The target is a bacterial type II toxin-antitoxin system mRNA interferase toxin of the RelE/StbE family.

Target sequence: MEKYSSKKKKIIKKIIRFQENPFDSSLKTHKLTGKLTLYWSFSIDYHLKVIFEFIDEETVGLIDIGTHEIYK

Starting nanobody (VHH), numbered sequentially along the chain: EVQLLESGGGEVQPGGSLRLSCAASGFTVSDYWMSWYRQAPGKQREWVSTIETDGDTVYAESVKGRFTISRDNAKNTLYLQMSSLRAEDTAVYYCARLEIDLGGLLFRLRHKVWGQGTLVTVKP

A model of the two together, with the target as the first chain:
Amino acid sequence: MEKYSSKKKKIIKKIIRFQENPFDSSLKTHKLTGKLTLYWSFSIDYHLKVIFEFIDEETVGLIDIGTHEIYK
Amino acid sequence: EVQLLESGGGEVQPGGSLRLSCAASGFTVSDYWMSWYRQAPGKQREWVSTIETDGDTVYAESVKGRFTISRDNAKNTLYLQMSSLRAEDTAVYYCARLEIDLGGLLFRLRHKVWGQGTLVTVKP
Repeated sequence: MEKYSSKKKKIIKKIIRFQENPFDSSLKTHKLTGKLTLYWSFSIDYHLKVIFEFIDEETVGLIDIGTHEIYK
Repeated sequence: EVQLLESGGGEVQPGGSLRLSCAASGFTVSDYWMSWYRQAPGKQREWVSTIETDGDTVYAESVKGRFTISRDNAKNTLYLQMSSLRAEDTAVYYCARLEIDLGGLLFRLRHKVWGQGTLVTVKP
């Protein structure tokens, strides 16, 4: 979070939207492929993504935030 | 035992101002992301504003520049200062505690603790 402090307000808004509806179309939520097939991603913006997993139907664990290089 | 109680609603002319309060008990407001929502008759409840634990604030575009969210940690109370009110702002306003825990990297989807609401009517 501190690494991306210049985008903090945008991140906050997207987290609120994600908490309300994780599949809101503006988030572009999708399941990852390759080595990360157990995880999902939603977008803060074009460059900045959040990787997460569903712990259960209503609980989400946040794994990482970063650019598409976090897929590596 | 966790409760949120809104107050400060009422009737106001267009262009007027109101301050809403949300008294919290059973938890500390500064430990949570706290939000205001509103619901106009016949419409879905919509997000208005949030203050997160570090004190950063965010607003829905429709209220930015007119509304200010704040909190008073000594009184354990959340506020919404509303100004330049319009007929479109007529709604029941709810405060909510969001179940977001970024320190633990976990949070619950959709679940919130809600208050009972306070009615704001802006006369046409």

Every structure here is predicted, and every effect comes from comparing computed interfaces, not from measurement.

The first mutant carries T50Y in CDR2, which appears severely detrimental to predicted binding. In the starting design, which serves as the first template, binder T50 rests against I16 on a target helix. With tyrosine there, the nanobody can no longer be placed reliably on the target. The aromatic ring is probably too large for the space that threonine fills.

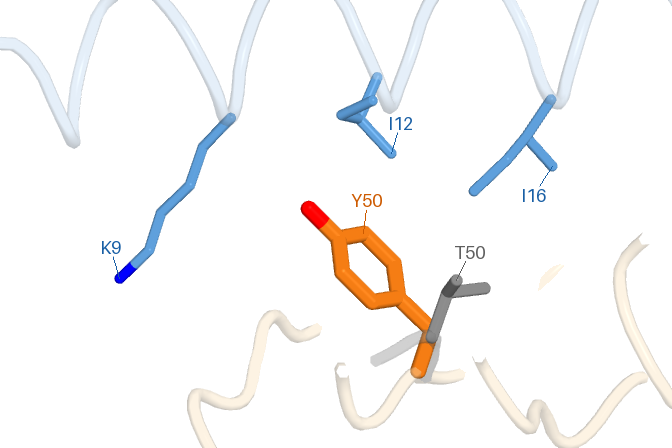
T50Y near target K9, I12 and I16, with the old side chain in gray, the new one in orange and target residues in blue. Only one of the repeated predictions is pictured each time, with dashes for its possible hydrogen bonds; the discussion ignores those that don't recur across predictions.

Pairing E52Y in CDR2 with R110K in CDR3 presumably makes the binder far inferior to the template in modelled binding. Binder E52 forms a salt bridge with target K8 and touches target I12, while binder R110 makes a backbone-to-backbone hydrogen bond with target Q19 and leans on target P22. The mutant yields no trustworthy complex, and the damage cannot be assigned to either swap.

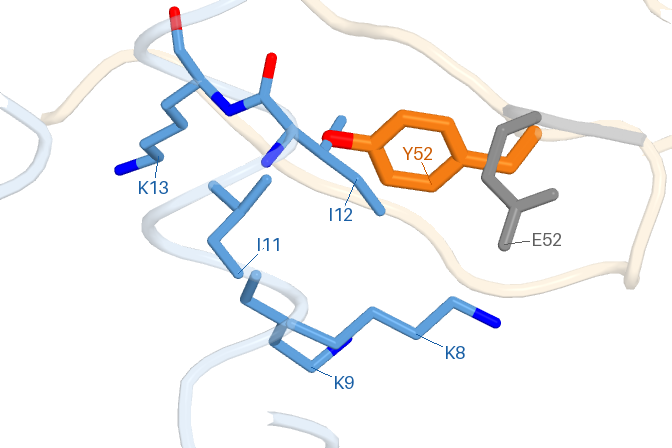
E52Y, with the mutant laid onto the template's pose, beside target K8, K9, I11, I12 and K13.

Against the template, the mutant with T50S and F107Y loses heavily on predicted affinity. Serine removes a methyl group next to target I16. Tyrosine adds a hydroxyl to a CDR3 ring that lies among target F18, Q19 and L62. Both swaps make a largely nonpolar contact more polar, and either could be why the binding mode becomes uncertain.

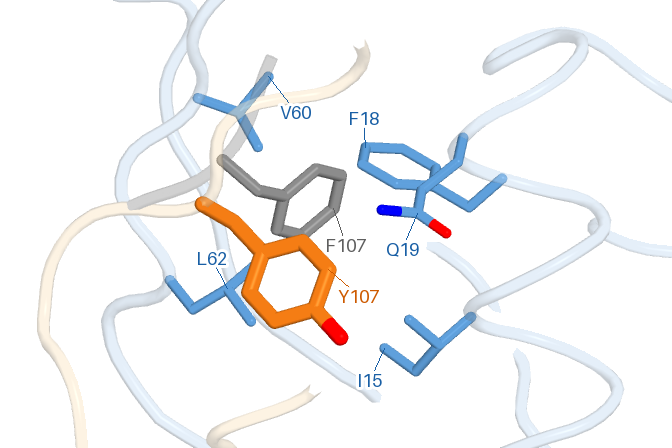
F107Y among target I15, F18, Q19, V60 and L62.

Entry for L105G with H111Y, both in CDR3: a predicted improvement on the template. Binder position 105 keeps its main-chain hydrogen bond with target L62, and position 111 keeps its backbone bond to target Q19. Elsewhere, binder I100 now reaches target I15, and binder K64 no longer sits near the like charge of target K13. These indirect shifts may account for the gain, though neither swap can be credited alone. Both are carried into the new template.

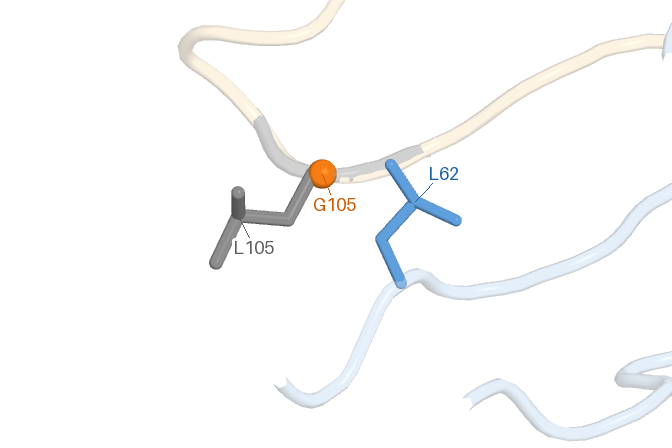
L105G beside target L62.

L109Q in CDR3 appears detrimental to computed binding. The leucine nestles among target Q19, P22, F54, E58 and V60. Glutamine keeps the backbone bond with target E58, but its packing shrinks to P22 and V60, and neighbouring binder R110 loses its backbone bond with target Q19. A polar amide seems poorly suited to this mostly hydrophobic patch, and the template keeps L109.

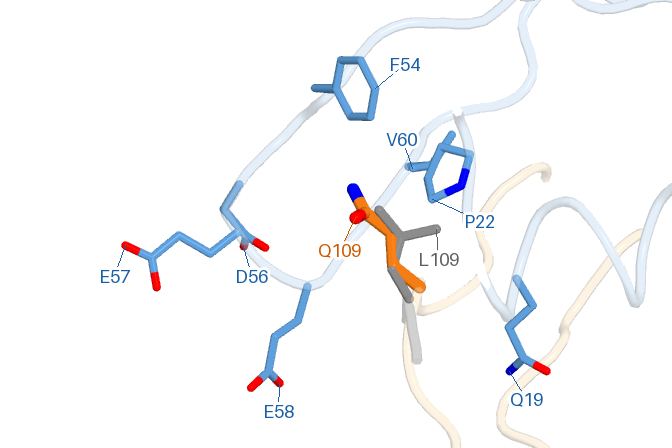
L109Q with target Q19, P22, F54, E58 and V60.

In terms of binding the target, L102I with R110E is expected to leave the binder far inferior to the template. Binder L102 in CDR3 touches target I15, and binder R110 bonds to the backbone of target Q19. Isoleucine moves a branch closer to the main chain, while glutamate reverses a charge near acidic target E20 and E58. No dependable arrangement emerges to show which matters.

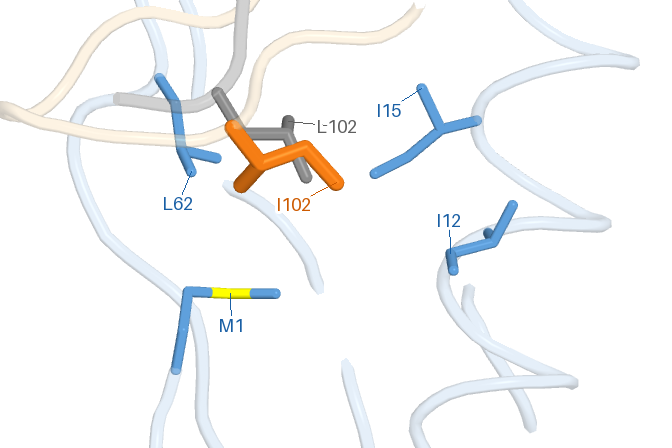
L102I near target M1, I12, I15 and L62.

The R108F mutant loses to the template by a wide margin on modelled affinity. This CDR3 arginine has a salt bridge with target E58 and a backbone hydrogen bond to target Q19. Phenylalanine gives up both and lies against target T59. Binder R110 also loses its bond with target Q19, and binder F107 and D56 lose packing against target V60 and K8, respectively, suggesting that the ring disturbs how the whole binder sits.

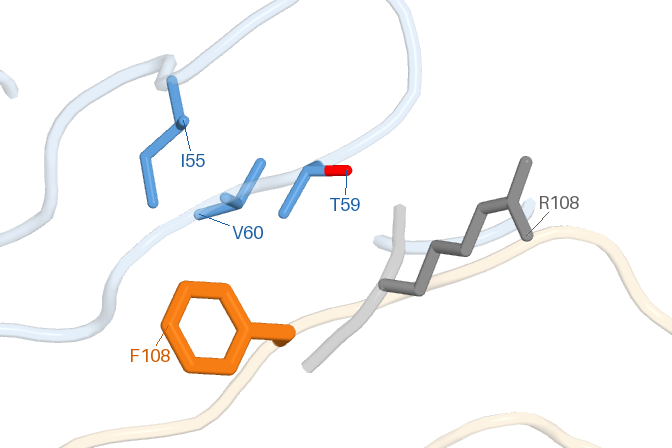
R108F, with the old binder laid onto the new pose, near target I55, T59 and V60.

Entry for W33I in CDR1 with T50K in CDR2: a large predicted regression. Binder W33 spreads over target I12, I15 and I16, the hydrophobic face of the helix, and binder T50 helps cover I16. The mutant has no convincing placement. Shrinking the aromatic cover and putting a charge beside a nonpolar surface are both plausible causes.

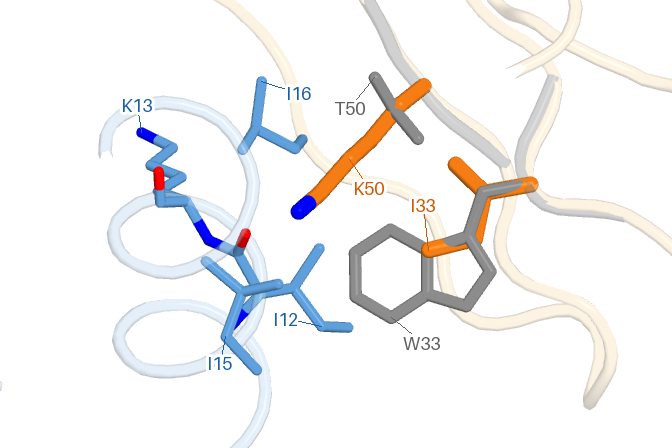
W33I and T50K, with the mutant laid onto the template's pose, beside target I12, K13, I15 and I16.

L106H in CDR3 appears inconsequential for predicted binding. The leucine only grazes target strand residues I55, T59, V60 and G61, and histidine brushes the same stretch apart from T59. Binder R110 picks up contact with target P22, to no net benefit. So loosely engaged a side chain apparently has room to change polarity. The template keeps L106.

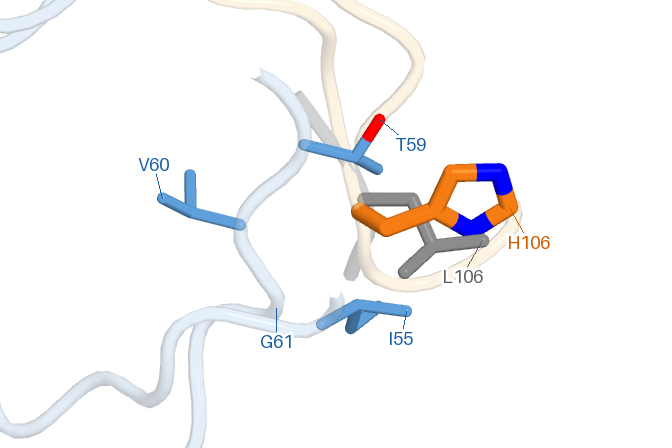
L106H alongside target I55, T59, V60 and G61.

Together, G105H and R108G presumably make the binder much inferior to the template in computed binding. Binder G105 pairs with the backbone of target L62, and binder R108 engages target Q19 and E58. With bulk added at one site and a side chain removed at the other, the complex cannot be modelled with confidence. Moving a glycine may change the shapes CDR3 prefers, but the swaps are not separated here.

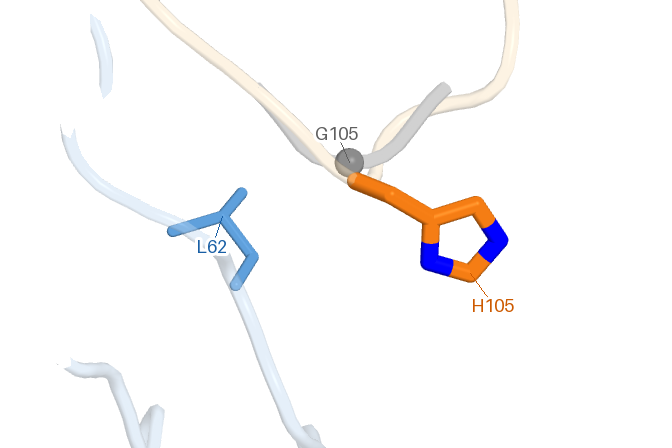
G105H next to target L62.

Against the template, the F107Q mutant loses badly on expected affinity. The phenylalanine sits among target I15, F18, Q19, V60 and L62, where helix meets strand, and its backbone bonds with that of V60. Glutamine leaves the binder without a credible docking position. Since this swap comes alone, it suggests that the groove needs a hydrophobic occupant.

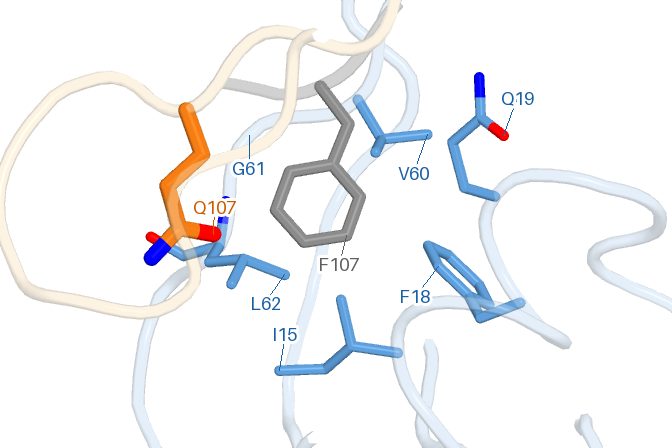
F107Q, with the mutant laid onto the template's pose, among target I15, F18, Q19, V60 and L62.

Entry for L102W: an improvement on the template in modelled binding. Where leucine reaches only target I15, tryptophan spans target M1, I11, I15, L62 and I65. Binder L106 also settles against target T59. The broad indole ring likely covers nonpolar surface that the smaller side chain leaves exposed. W102 joins G105 and Y111 in the template.

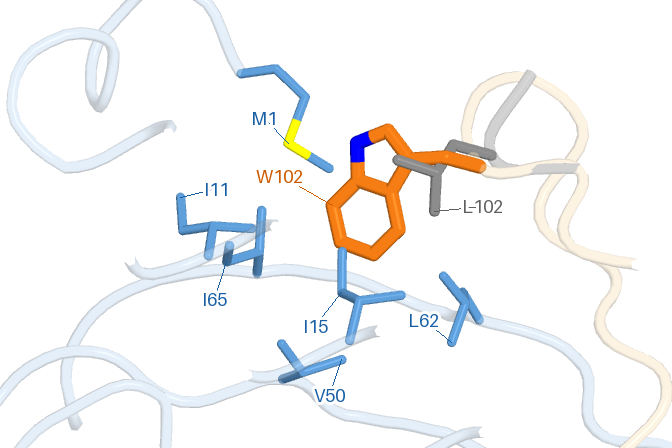
L102W with target M1, I11, I15, V50, L62 and I65.

L109Q, now made on the template containing W102, appears harmful to predicted binding. Glutamine retains the contacts with target P22 and E58 and adds a hydrogen bond to the backbone of target E57, but lets go of target F18 and V60. Packing is also lost between binder L106 and target T59, and between binder F107 and target V60. The new polar bond seems not to repay the hydrophobic contact given up.

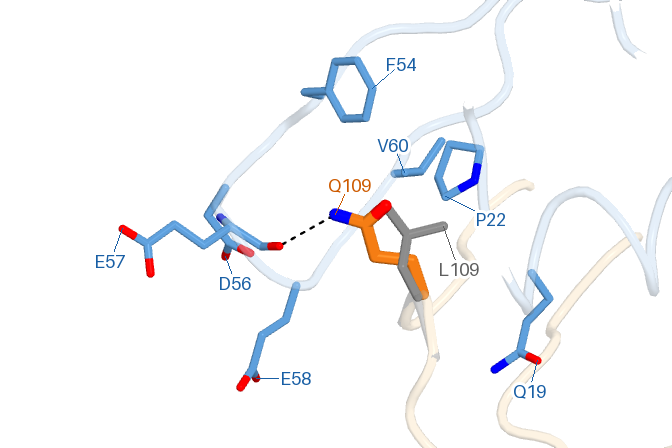
L109Q near target P22, F54, E57, E58 and V60.

R108L is expected to leave the binder on par with the template in binding the target. Leucine trades the salt bridge with target E58 for simple packing against it and preserves the backbone bond to target Q19. Binder K112 gains a salt bridge with target E20 as binder E52 loses its own with target K8. The charge at 108 thus looks dispensable, and the trouble with phenylalanine more likely lies in its shape and the lost Q19 bonds. R108 stays.

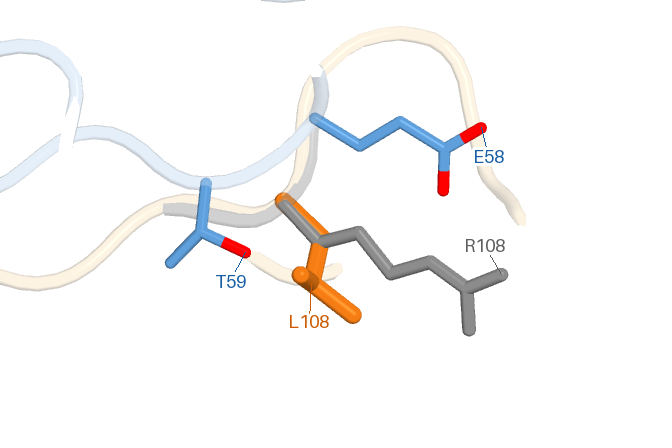
R108L beside target E58 and T59.

The R110Q mutant falls far behind the template on computed affinity. Arginine lies against target P22 and shares a backbone bond with target Q19, whereas glutamine merely skims Q19. Across the interface, binder W33 loses target I15 and I16, and binder D56 stops packing against target K8, although binder F107 gains contact with target Q19. A side chain can apparently help position a backbone bond in which it takes no direct part.

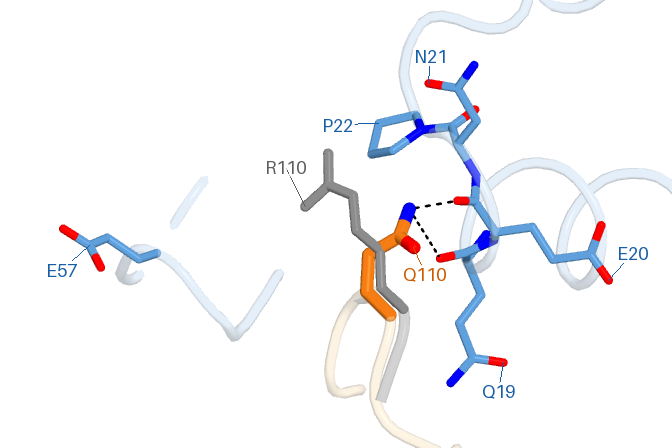
R110Q with target Q19, E20, N21, P22 and E57.

Entry for F107I with L109D: a predicted regression from the template. Isoleucine keeps target F18 and the backbone bond with V60, while shifting its packing from target I15 and V60 to Q19 and L62. Aspartate loses the leucine's contacts with target F18 and V60 and sets a negative charge beside target E58. That looks chemically unfavorable, but this mutant alone cannot apportion the loss.

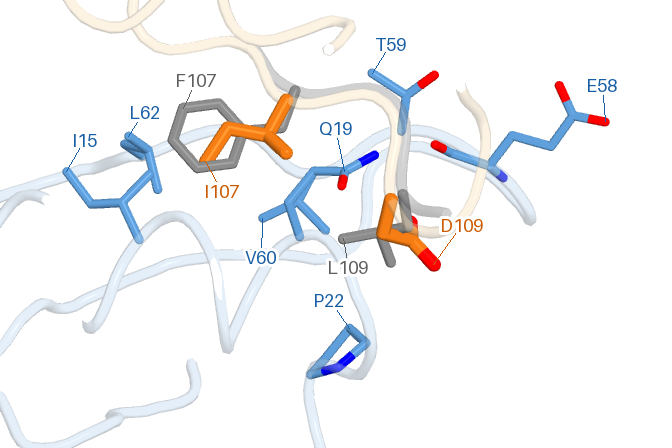
F107I and L109D among target I15, Q19, P22, E58, V60 and L62.

D54Y in CDR2 with R110F in CDR3 appears to make little difference to modelled binding. Tyrosine forfeits the salt bridge with target K8 and finds no lasting partner. Phenylalanine preserves the backbone bond with target Q19 and the contact with P22, and also reaches target E58. Binder L109 gains contact with target Q19, and the binder again exchanges the E52 salt bridge for that of K112. The swaps may each be neutral or may offset one another, and neither is kept.

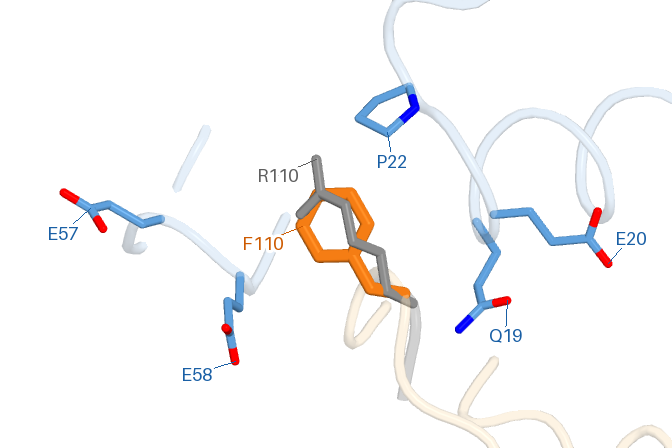
R110F near target Q19, E20, P22, E57 and E58.

F107I alone presumably makes the binder superior to the template in predicted binding. Isoleucine gives up the ring's packing against target I15 and V60, fits against target F18, Q19 and L62, and holds the backbone bond with V60. Binder K112 gains its salt bridge with target E20, while binder E52 loses its bridge to target K8 and binder L106 eases off target T59.

A compact, branched hydrophobe may suit the groove better than a flat ring. The result also points to L109D as the harmful half of the earlier pair. I107 enters the template.

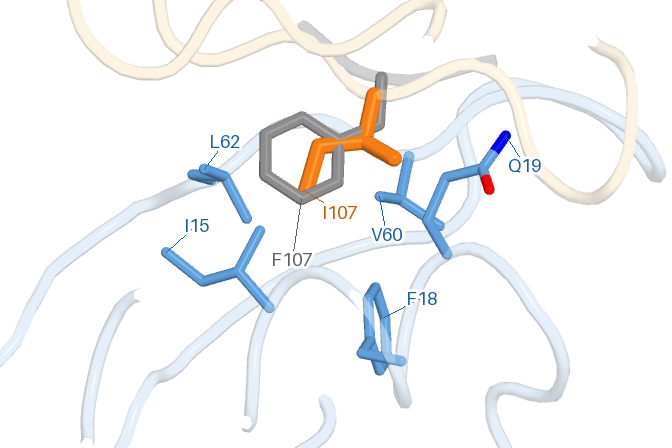
F107I among target I15, F18, Q19, V60 and L62.

Against the template, the K112Y mutant ties on predicted affinity. This CDR3 lysine hydrogen-bonds to target Q19 and both touches and charge-pairs with target E20. Tyrosine keeps the Q19 bond and lies against that residue instead. Binder Y37 loses its hold on target E20 and binder R108 its bond to target Q19. New contacts from binder L109 to target Q19 and from binder R110 to target E20 may compensate. K112 stays.

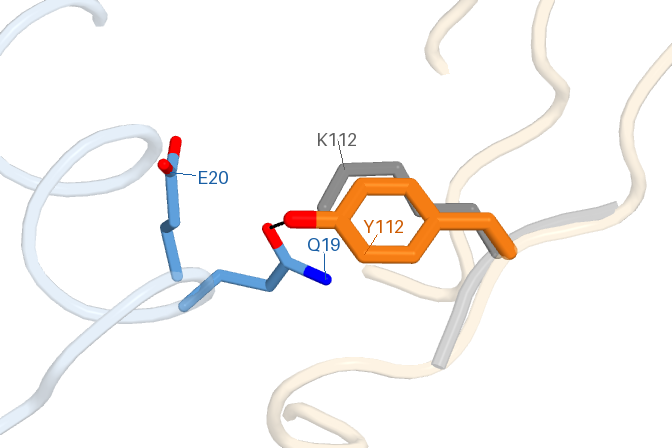
K112Y beside target Q19 and E20.

The best design overall carries L102W, L105G, F107I and H111Y. Its interface is modelled with confidence, and it is predicted to bind far better than the starting nanobody.

Final sequence: EVQLLESGGGEVQPGGSLRLSCAASGFTVSDYWMSWYRQAPGKQREWVSTIETDGDTVYAESVKGRFTISRDNAKNTLYLQMSSLRAEDTAVYYCARLEIDWGGGLIRLRYKVWGQGTLVTVKP

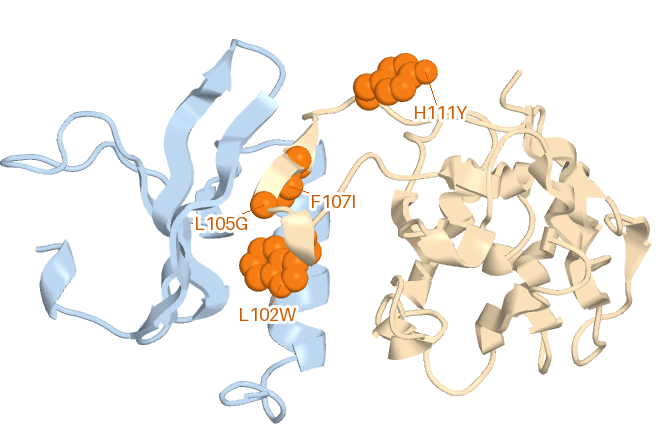
The whole final complex, with the target in pale blue, the binder in pale orange and the side chains that differ from the start as orange spheres.

The predictions favor a binder that covers the hydrophobic face of the target helix and runs CDR3 along the adjacent strand. Binder W33, W47, T50, V58, L98 and I100 enclose target I12, I15 and I16, and a large aromatic at binder position 102 extends that cover to target I11 and L62. Position 107 does best with a compact hydrophobe, isoleucine, and 109 with leucine against target F18, P22, F54 and V60. No mutant that replaces binder T50 holds up, though only tyrosine is tested alone.

The favored designs also preserve hydrogen bonds from the binder backbone at 105, 107, 109 and 110 to target L62, V60, E58 and Q19, respectively. G105 and Y111 are supported only as a pair. Arginine serves at both 108 and 110, with leucine tolerated at 108 and phenylalanine, alongside D54Y, at 110. Individual salt bridges to target K8, E20 and E58 seem negotiable, since they can be traded away without a net predicted cost. The models argue against a bulky ring at binder position 50, polar side chains at 107, polar or acidic ones at 109, and swaps such as R108F and R110Q that loosen the loop's backbone from target Q19.